Nanobody design against a Geodermatophilaceae UPF0225 protein

The target was the UPF0225 protein A7K94_0212650 from Geodermatophilaceae, with this sequence: MPPRRCPCDSGLPYAECCGRLHDGLRLEGTAAAATAEQLMRSRYSAFVVGDPAYLLATWHSTTRPRTLQLDPNVRWTGLAVLHTTGGTLLAAEGTVEFRASYVVDGAPGSQHENSRFAREDGAWRYLDGIALA

The starting binder was this nanobody: QVQLQESGGGLVQAGGSLRLSCAASGYTDSINSMGWYRQAPGKEREFVAAISSGGGTLYADSVKGRFTISRDNAKNTVYLQMNSLKPEDTAVYYCAAQVYGSFIRMYWGQGTQVTVSS

The two are predicted to dock like this:
């Protein structure tokens, strides 16, 4: 069931924010993130709504896993973007440092990660990420 | 799940070198990155170095130029070459793996003690 508000915490409805990118990929393949940050936020939202196809499709071909199974026991509760490098409209590469909050088995937690992004065939793709603790 | 086994810690004099190893086993296909974190007595655990699935590396400023992280993909093993060791590097060093599909699924090794005497 898609959320009413976008999980990425933009303040917009899901359908007008990350949902547009999710639907654009699925329906036409023509809507794409303009920046690395936009891609990162849309991938976070894909984890929240349980859309592994979007995650795989936006993964860089050199690092993409063969299969992806999302953990149904994780409830994502928030996203904060802390820092970015590159990743702009004209950049070839970028990073996004973020903290994602969650609950598992009633216990709150967070993940602090620096994720790398690069263009592949003109589109932003997720390369990988490093947990900063 | 993922299991991590560290080795290579020990006692060394300042200026010396050690090489830490961390072998991953289990469900390793979904590992996003592997790295080293350390905790000295009375301090919080801090990031040291990591290597991502795409081969990217990241180092804490305090170890840049002295430590080198590398990976043997065939063995699912990461190494931390620690050169020019200082007493400030004394800590328990933990290997960790971050797994896709669950941002919260950091898998940790038991830790290996590194002690640098002056």
């Amino acid at each position: 069931m898609p959320p009413r508000r976008c999980p990425c915490d933009s303040g917009l409805p899901y359908a007008e924010c990350c949902g547009r990118l999710h639907d654009g990929l699925r329906l036409e393949g023509t809507a794409a993130a303009a920046t690395a940050e936009q891609l990162m936020r849309s991938r976070y939202s894909a984890f929240v709504v349980g859309d592994p196809a979007y995650l795989l499709a936006t993964w860089h071909s050199t690092t993409r896993p063969r299969t992806l199974q999302l953990d149904p026991n994780v409830r994502w509760t928030g996203l904060a973007v802390l820092h970015t490098t590159g990743g702009t409209l004209l950049a070839a590469e970028g990073t996004v440092e973020f903290r994602a909050s969650y609950v598992v088995d009633g216990a709150p937690g967070s993940q602090h990660e620096n994720s790398r992004f690069a263009r592949e065939d003109g589109a932003w793709r997720y390369l990988d990420g490093i947990a900063l603790a | 799940q993922v299991q991590l086994q560290e080795s290579g810690g020990g006692l060394v004099q300042a200026g010396g070198s050690l090489r830490l190893s961390c072998a991953a086993s289990g469900y390793t296909d979904s590992i996003n990155s592997m790295g080293w974190y350390r905790q000295a007595p009375g301090k919080e655990r801090e990031f040291v170095a990591a290597i991502s699935s795409g081969g990217g590396t990241l180092y804490a400023d305090s170890v840049k130029g002295r430590f080198t992280i590398s990976r043997d993909n065939a063995k699912n093993t990461v190494y931390l070459q620690m050169n020019s060791l200082k007493p400030e590097d004394t800590a328990v060093y933990y290997c960790a793996a971050q797994v896709y599909g669950s941002f919260i699924r950091m898998y940790w090794g038991q830790g290996t003690q590194v002690t640098v005497s002056s």

The site included the target strand from Y126 to L132, nearby polar residues such as Q111 and E113, and hydrophobic side chains including F47, W59, V74 and W76. The nanobody initially met that strand mainly through CDR1, CDR2 and its framework, while CDR3 reached the hydrophobic group. Numbering is sequential along each chain and follows no antibody scheme. All structures were computed, and each swap's effect was inferred from the predicted interface rather than measured.

The first mutant swapped G to A at position 55 in CDR2, and predicted binding was essentially unchanged. Glycine had grazed target R116 and D128, and alanine only brushed D128, so the added methyl group seemed to offer little. The starting design remained the reference, meaning the best design so far, from which each new mutant was made.

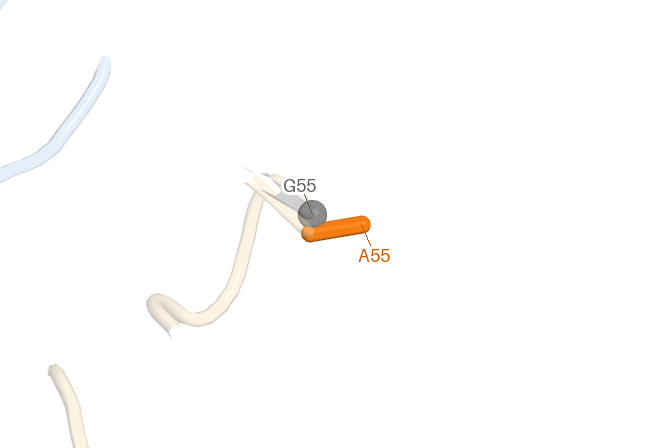
G to A at position 55, with no target residue near enough to draw; close-ups show old side chains in gray, new ones in orange and target residues in blue. Throughout, dashed lines are the polar contacts of just the one model drawn; a bond that most other predictions lack is treated as absent in the text.

Swapping G to S at position 56 in CDR2 and Y to S at position 100 in CDR3 was predicted to impair binding. G56 had lain near target R116 and I130, and Y100 had rested against target W59. The mutant could not be placed reliably. Loss of the aromatic ring was a plausible cause, but crowding at position 56 could also have contributed.

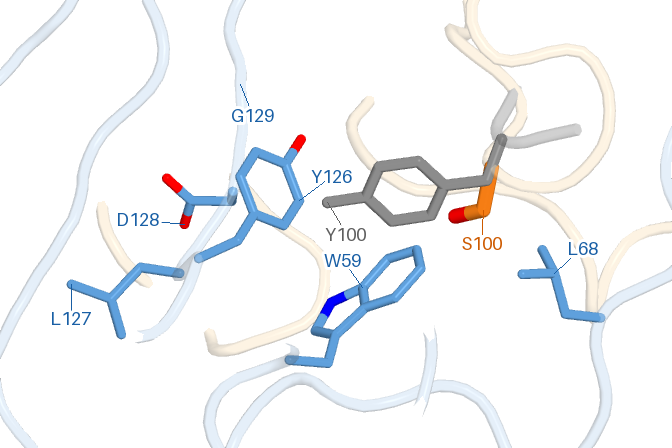
Y to S at position 100, with target W59, L68 and Y126.

With L to N at position 58 in CDR2 and R to I at position 105 in CDR3, predicted binding was weaker. L58 had made a hydrophobic contact with target I130, whereas R105 had scarcely reached target D71. No dependable pose emerged. The short, polar asparagine may have covered I130 poorly, although neither swap was tested alone.

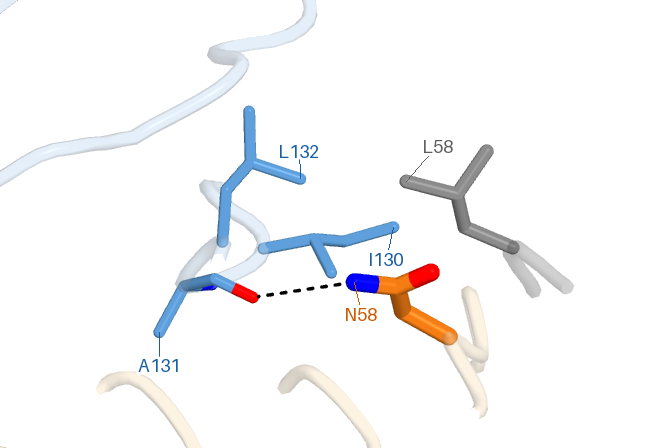
L to N at position 58, with target I130, A131 and L132.

A single swap of R to T at position 105 was predicted to improve binding, and this mutant became the reference. Threonine gave up arginine's marginal contact with target D71 and found no lasting partner. Elsewhere, binder N32 settled against target D128, and binder I104 left target V104. These contacts did not clearly explain the gain.

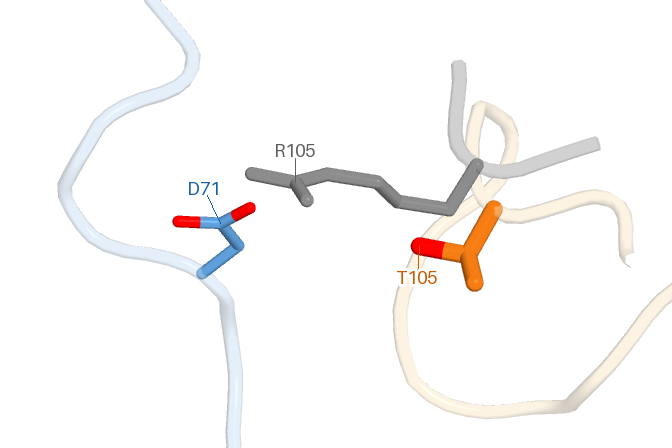
R to T at position 105, with target D71.

The next mutant carried S to T at position 33 in CDR1, and its predicted binding was far weaker. Serine had hydrogen-bonded to the backbone of target G129 and sat against target I130. Threonine retained a hydroxyl yet yielded no credible complex, suggesting that its extra methyl group did not fit so close to the strand.

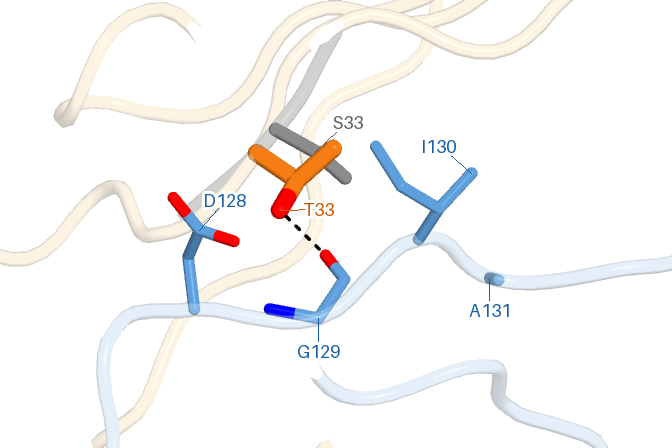
S to T at position 33, with target D128 through A131.

Combining S to R at position 52 in CDR2 with Y to H at position 100 was predicted to impair binding severely. S52 had hydrogen-bonded to target R116 and D128, while Y100 had lain against target W59, P65 and Y126. The mutant's placement was uncertain. Arginine may have been too large for the serine's space and repelled by R116, but histidine's share was unknown.

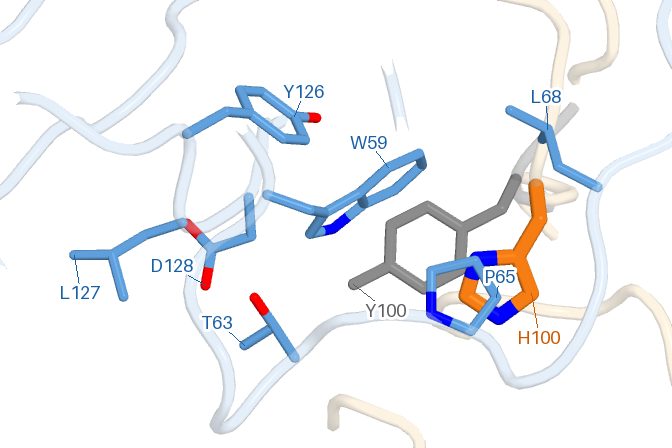
Y to H at position 100, with target W59, P65 and Y126.

For S to N at position 33 together with F to Y at position 103 in CDR3, predicted binding was much weaker. The reference had S33 against the target strand and F103 among target F47, W76, F98 and Q111, but the mutant had no trustworthy pose. Either extra bulk beside the strand or a hydroxyl in largely aromatic surroundings could have been responsible.

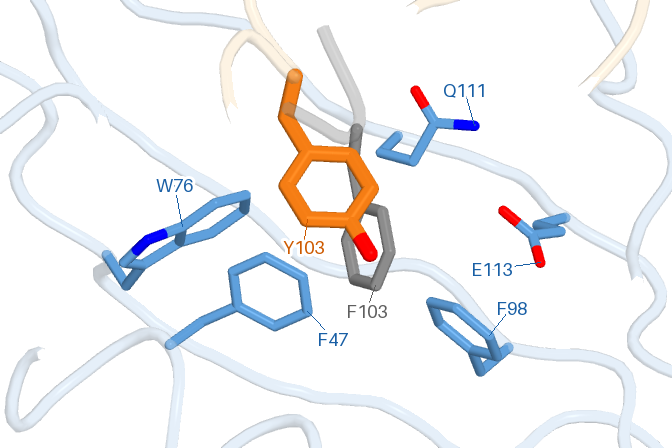
F to Y at position 103, with target F47, W76, F98 and Q111.

Changing G to A at position 56 weakened predicted binding. Alanine pressed against target R116, which glycine had only skimmed, so closer contact brought no benefit. Both alanine and serine at this position appeared in poorer mutants, consistent with a loop that needed glycine's small size or backbone freedom.

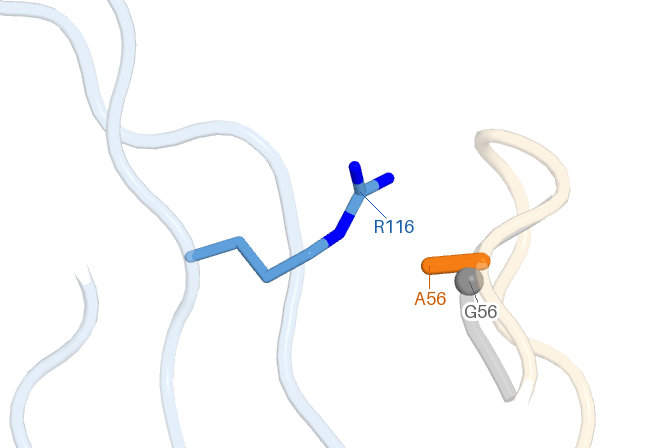
G to A at position 56, with target R116.

Adjacent CDR3 swaps, Y to L at position 100 and G to I at position 101, made predicted binding stronger, and both entered the reference. Leucine kept the contact with target W59 but not those with P65 and Y126, and isoleucine only grazed target Q69 and D71. Binder Y37 gained a hydrogen bond to the backbone of target A133, which binder W108 also met, while binder S33 lost its bond to target G129. The benefit may have come from a broader resettling of the interface.

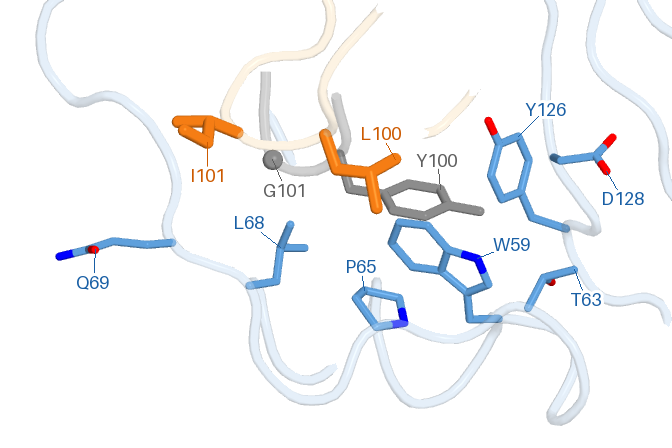
Y to L at position 100 and G to I at position 101, with target W59, P65, Q69 and Y126.

Swapping F to V at position 103 was predicted to impair binding. Phenylalanine had contacted target F47 and W59, with its backbone hydrogen-bonded to target Q111. Valine instead lay against target V74 and Y102. The smaller side chain apparently could not replace the ring among the target's aromatic residues.

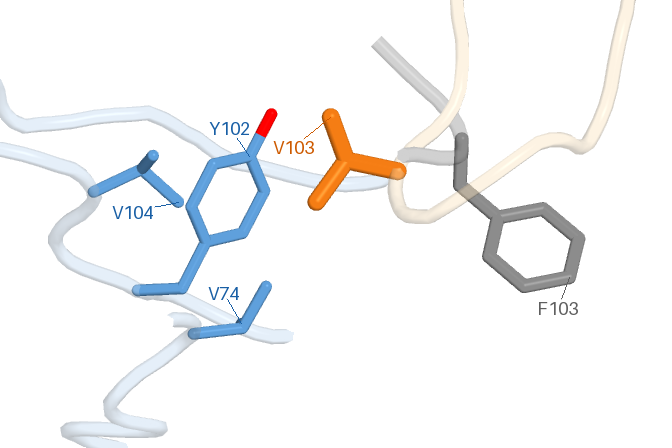
F to V at position 103, with the old binder laid onto the new pose beside target V74, Y102 and V104.

Another mutant reverted L to Y at position 100, and predicted binding became weaker. Tyrosine retained target W59 and added a hydrogen bond to target Y126, but binder Y37 and W108 lost hold of target A133. With I101 present, leucine was therefore preferred, perhaps because it let the rest of the binder sit more favorably.

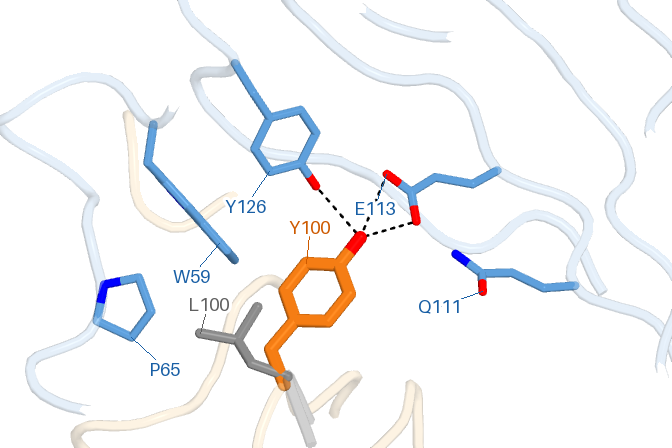
L to Y at position 100, with target W59, P65 and Y126.

In CDR2, S to T at position 53 plus G to P at position 54 was predicted to impair binding greatly. S53 had only brushed target T63 and D128, but the G54 backbone had hydrogen-bonded to target R116 and D128. No reliable arrangement was found. Proline lacks an amide hydrogen and restricts the backbone, so it may have disrupted this turn, though threonine could not be cleared.

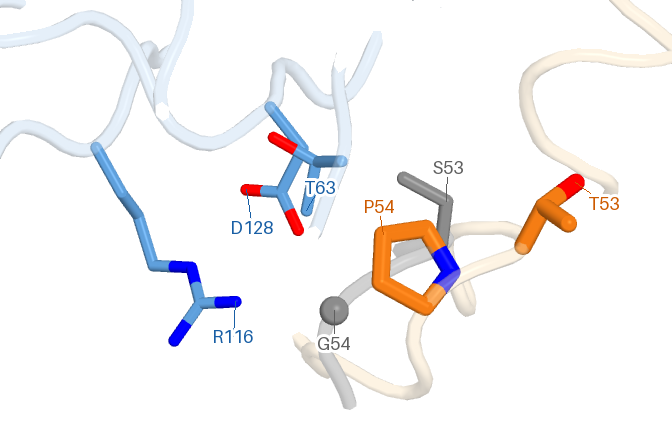
S to T at position 53 and G to P at position 54, with target T63, R116 and D128.

On its own, S to N at position 52 left predicted binding far weaker. Serine had hydrogen-bonded to target D128 while tucked against D128 and I130, and the asparagine mutant could not be positioned with confidence. Together with the arginine result, this suggested room for only a small polar group.

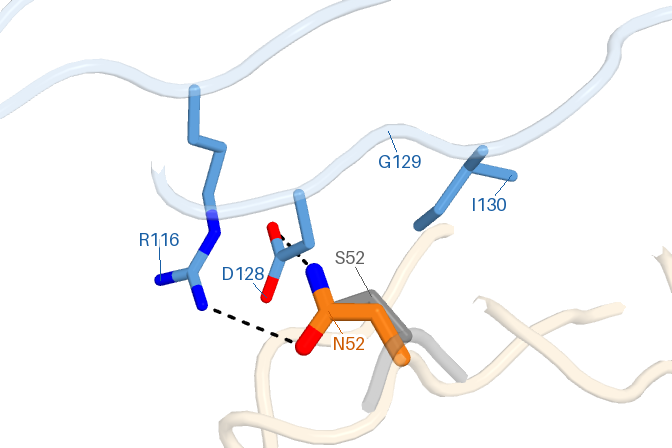
S to N at position 52, with target R116, D128 and I130.

After a swap of L to Q at position 58, predicted binding was stronger, and the mutant became the reference. Leucine had rested on target I130 and L132. Glutamine kept the I130 contact and hydrogen-bonded to target N114, although binder Y37 lost target A133. Being one methylene longer than the asparagine tried earlier may have let it combine packing with polar reach.

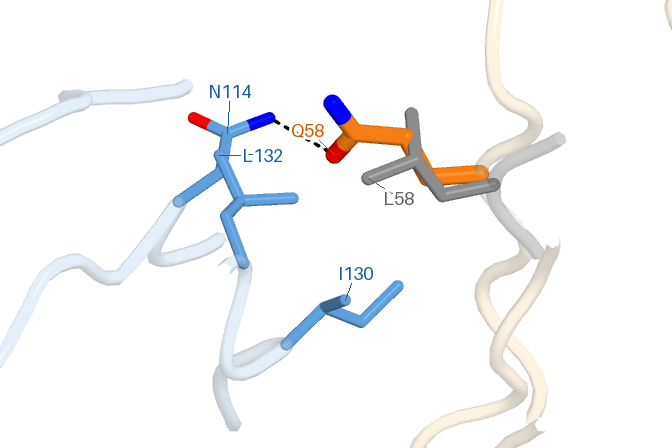
L to Q at position 58, with target N114, I130 and L132.

Pairing T to Y at position 57 in CDR2 with I to L at position 101 left predicted binding about the same, and neither swap was kept. Both positions stayed peripheral, with 57 skimming target I130 and 101 skimming target L68 and Q69. Binder F103 traded target W59 for W76 and lost its backbone bond to target Q111.

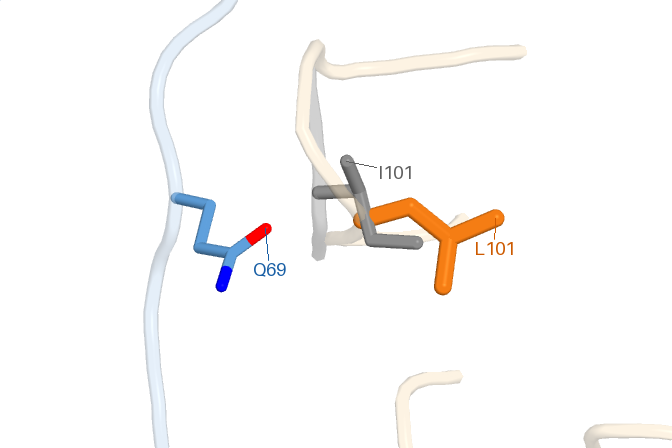
I to L at position 101, with target Q69.

The best design overall carried L to Q at position 58, Y to L at position 100, G to I at position 101 and R to T at position 105. Its predicted binding was far stronger than the starting design's, and its interface was modelled with moderate confidence.

Its sequence was: QVQLQESGGGLVQAGGSLRLSCAASGYTDSINSMGWYRQAPGKEREFVAAISSGGGTQYADSVKGRFTISRDNAKNTVYLQMNSLKPEDTAVYYCAAQVLISFITMYWGQGTQVTVSS

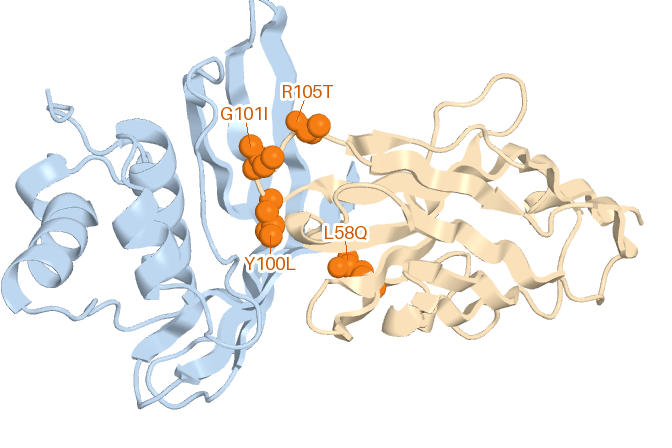
The final complex, with the target in pale blue, the binder in pale orange and side chains that differ from the start as orange spheres.

The predictions favored a binder that fitted closely along the target strand. Binder S52 and the G54 backbone bonded to target D128, binder F47 and A50 covered target I130, and a long, polar Q58 reached target N114. Binder N32, Y37 and Q98, never varied, bonded to target Y126, A131 and E113, respectively. In CDR3, the predictions favored leucine at 100 against target W59, phenylalanine at 103 against target F47 and W59, and threonine over arginine at 105, while binder I104 covered target V74, W76 and Y102. They argued against enlarging binder S33, S52 or G56, against shrinking F103 and, less conclusively, against proline at 54.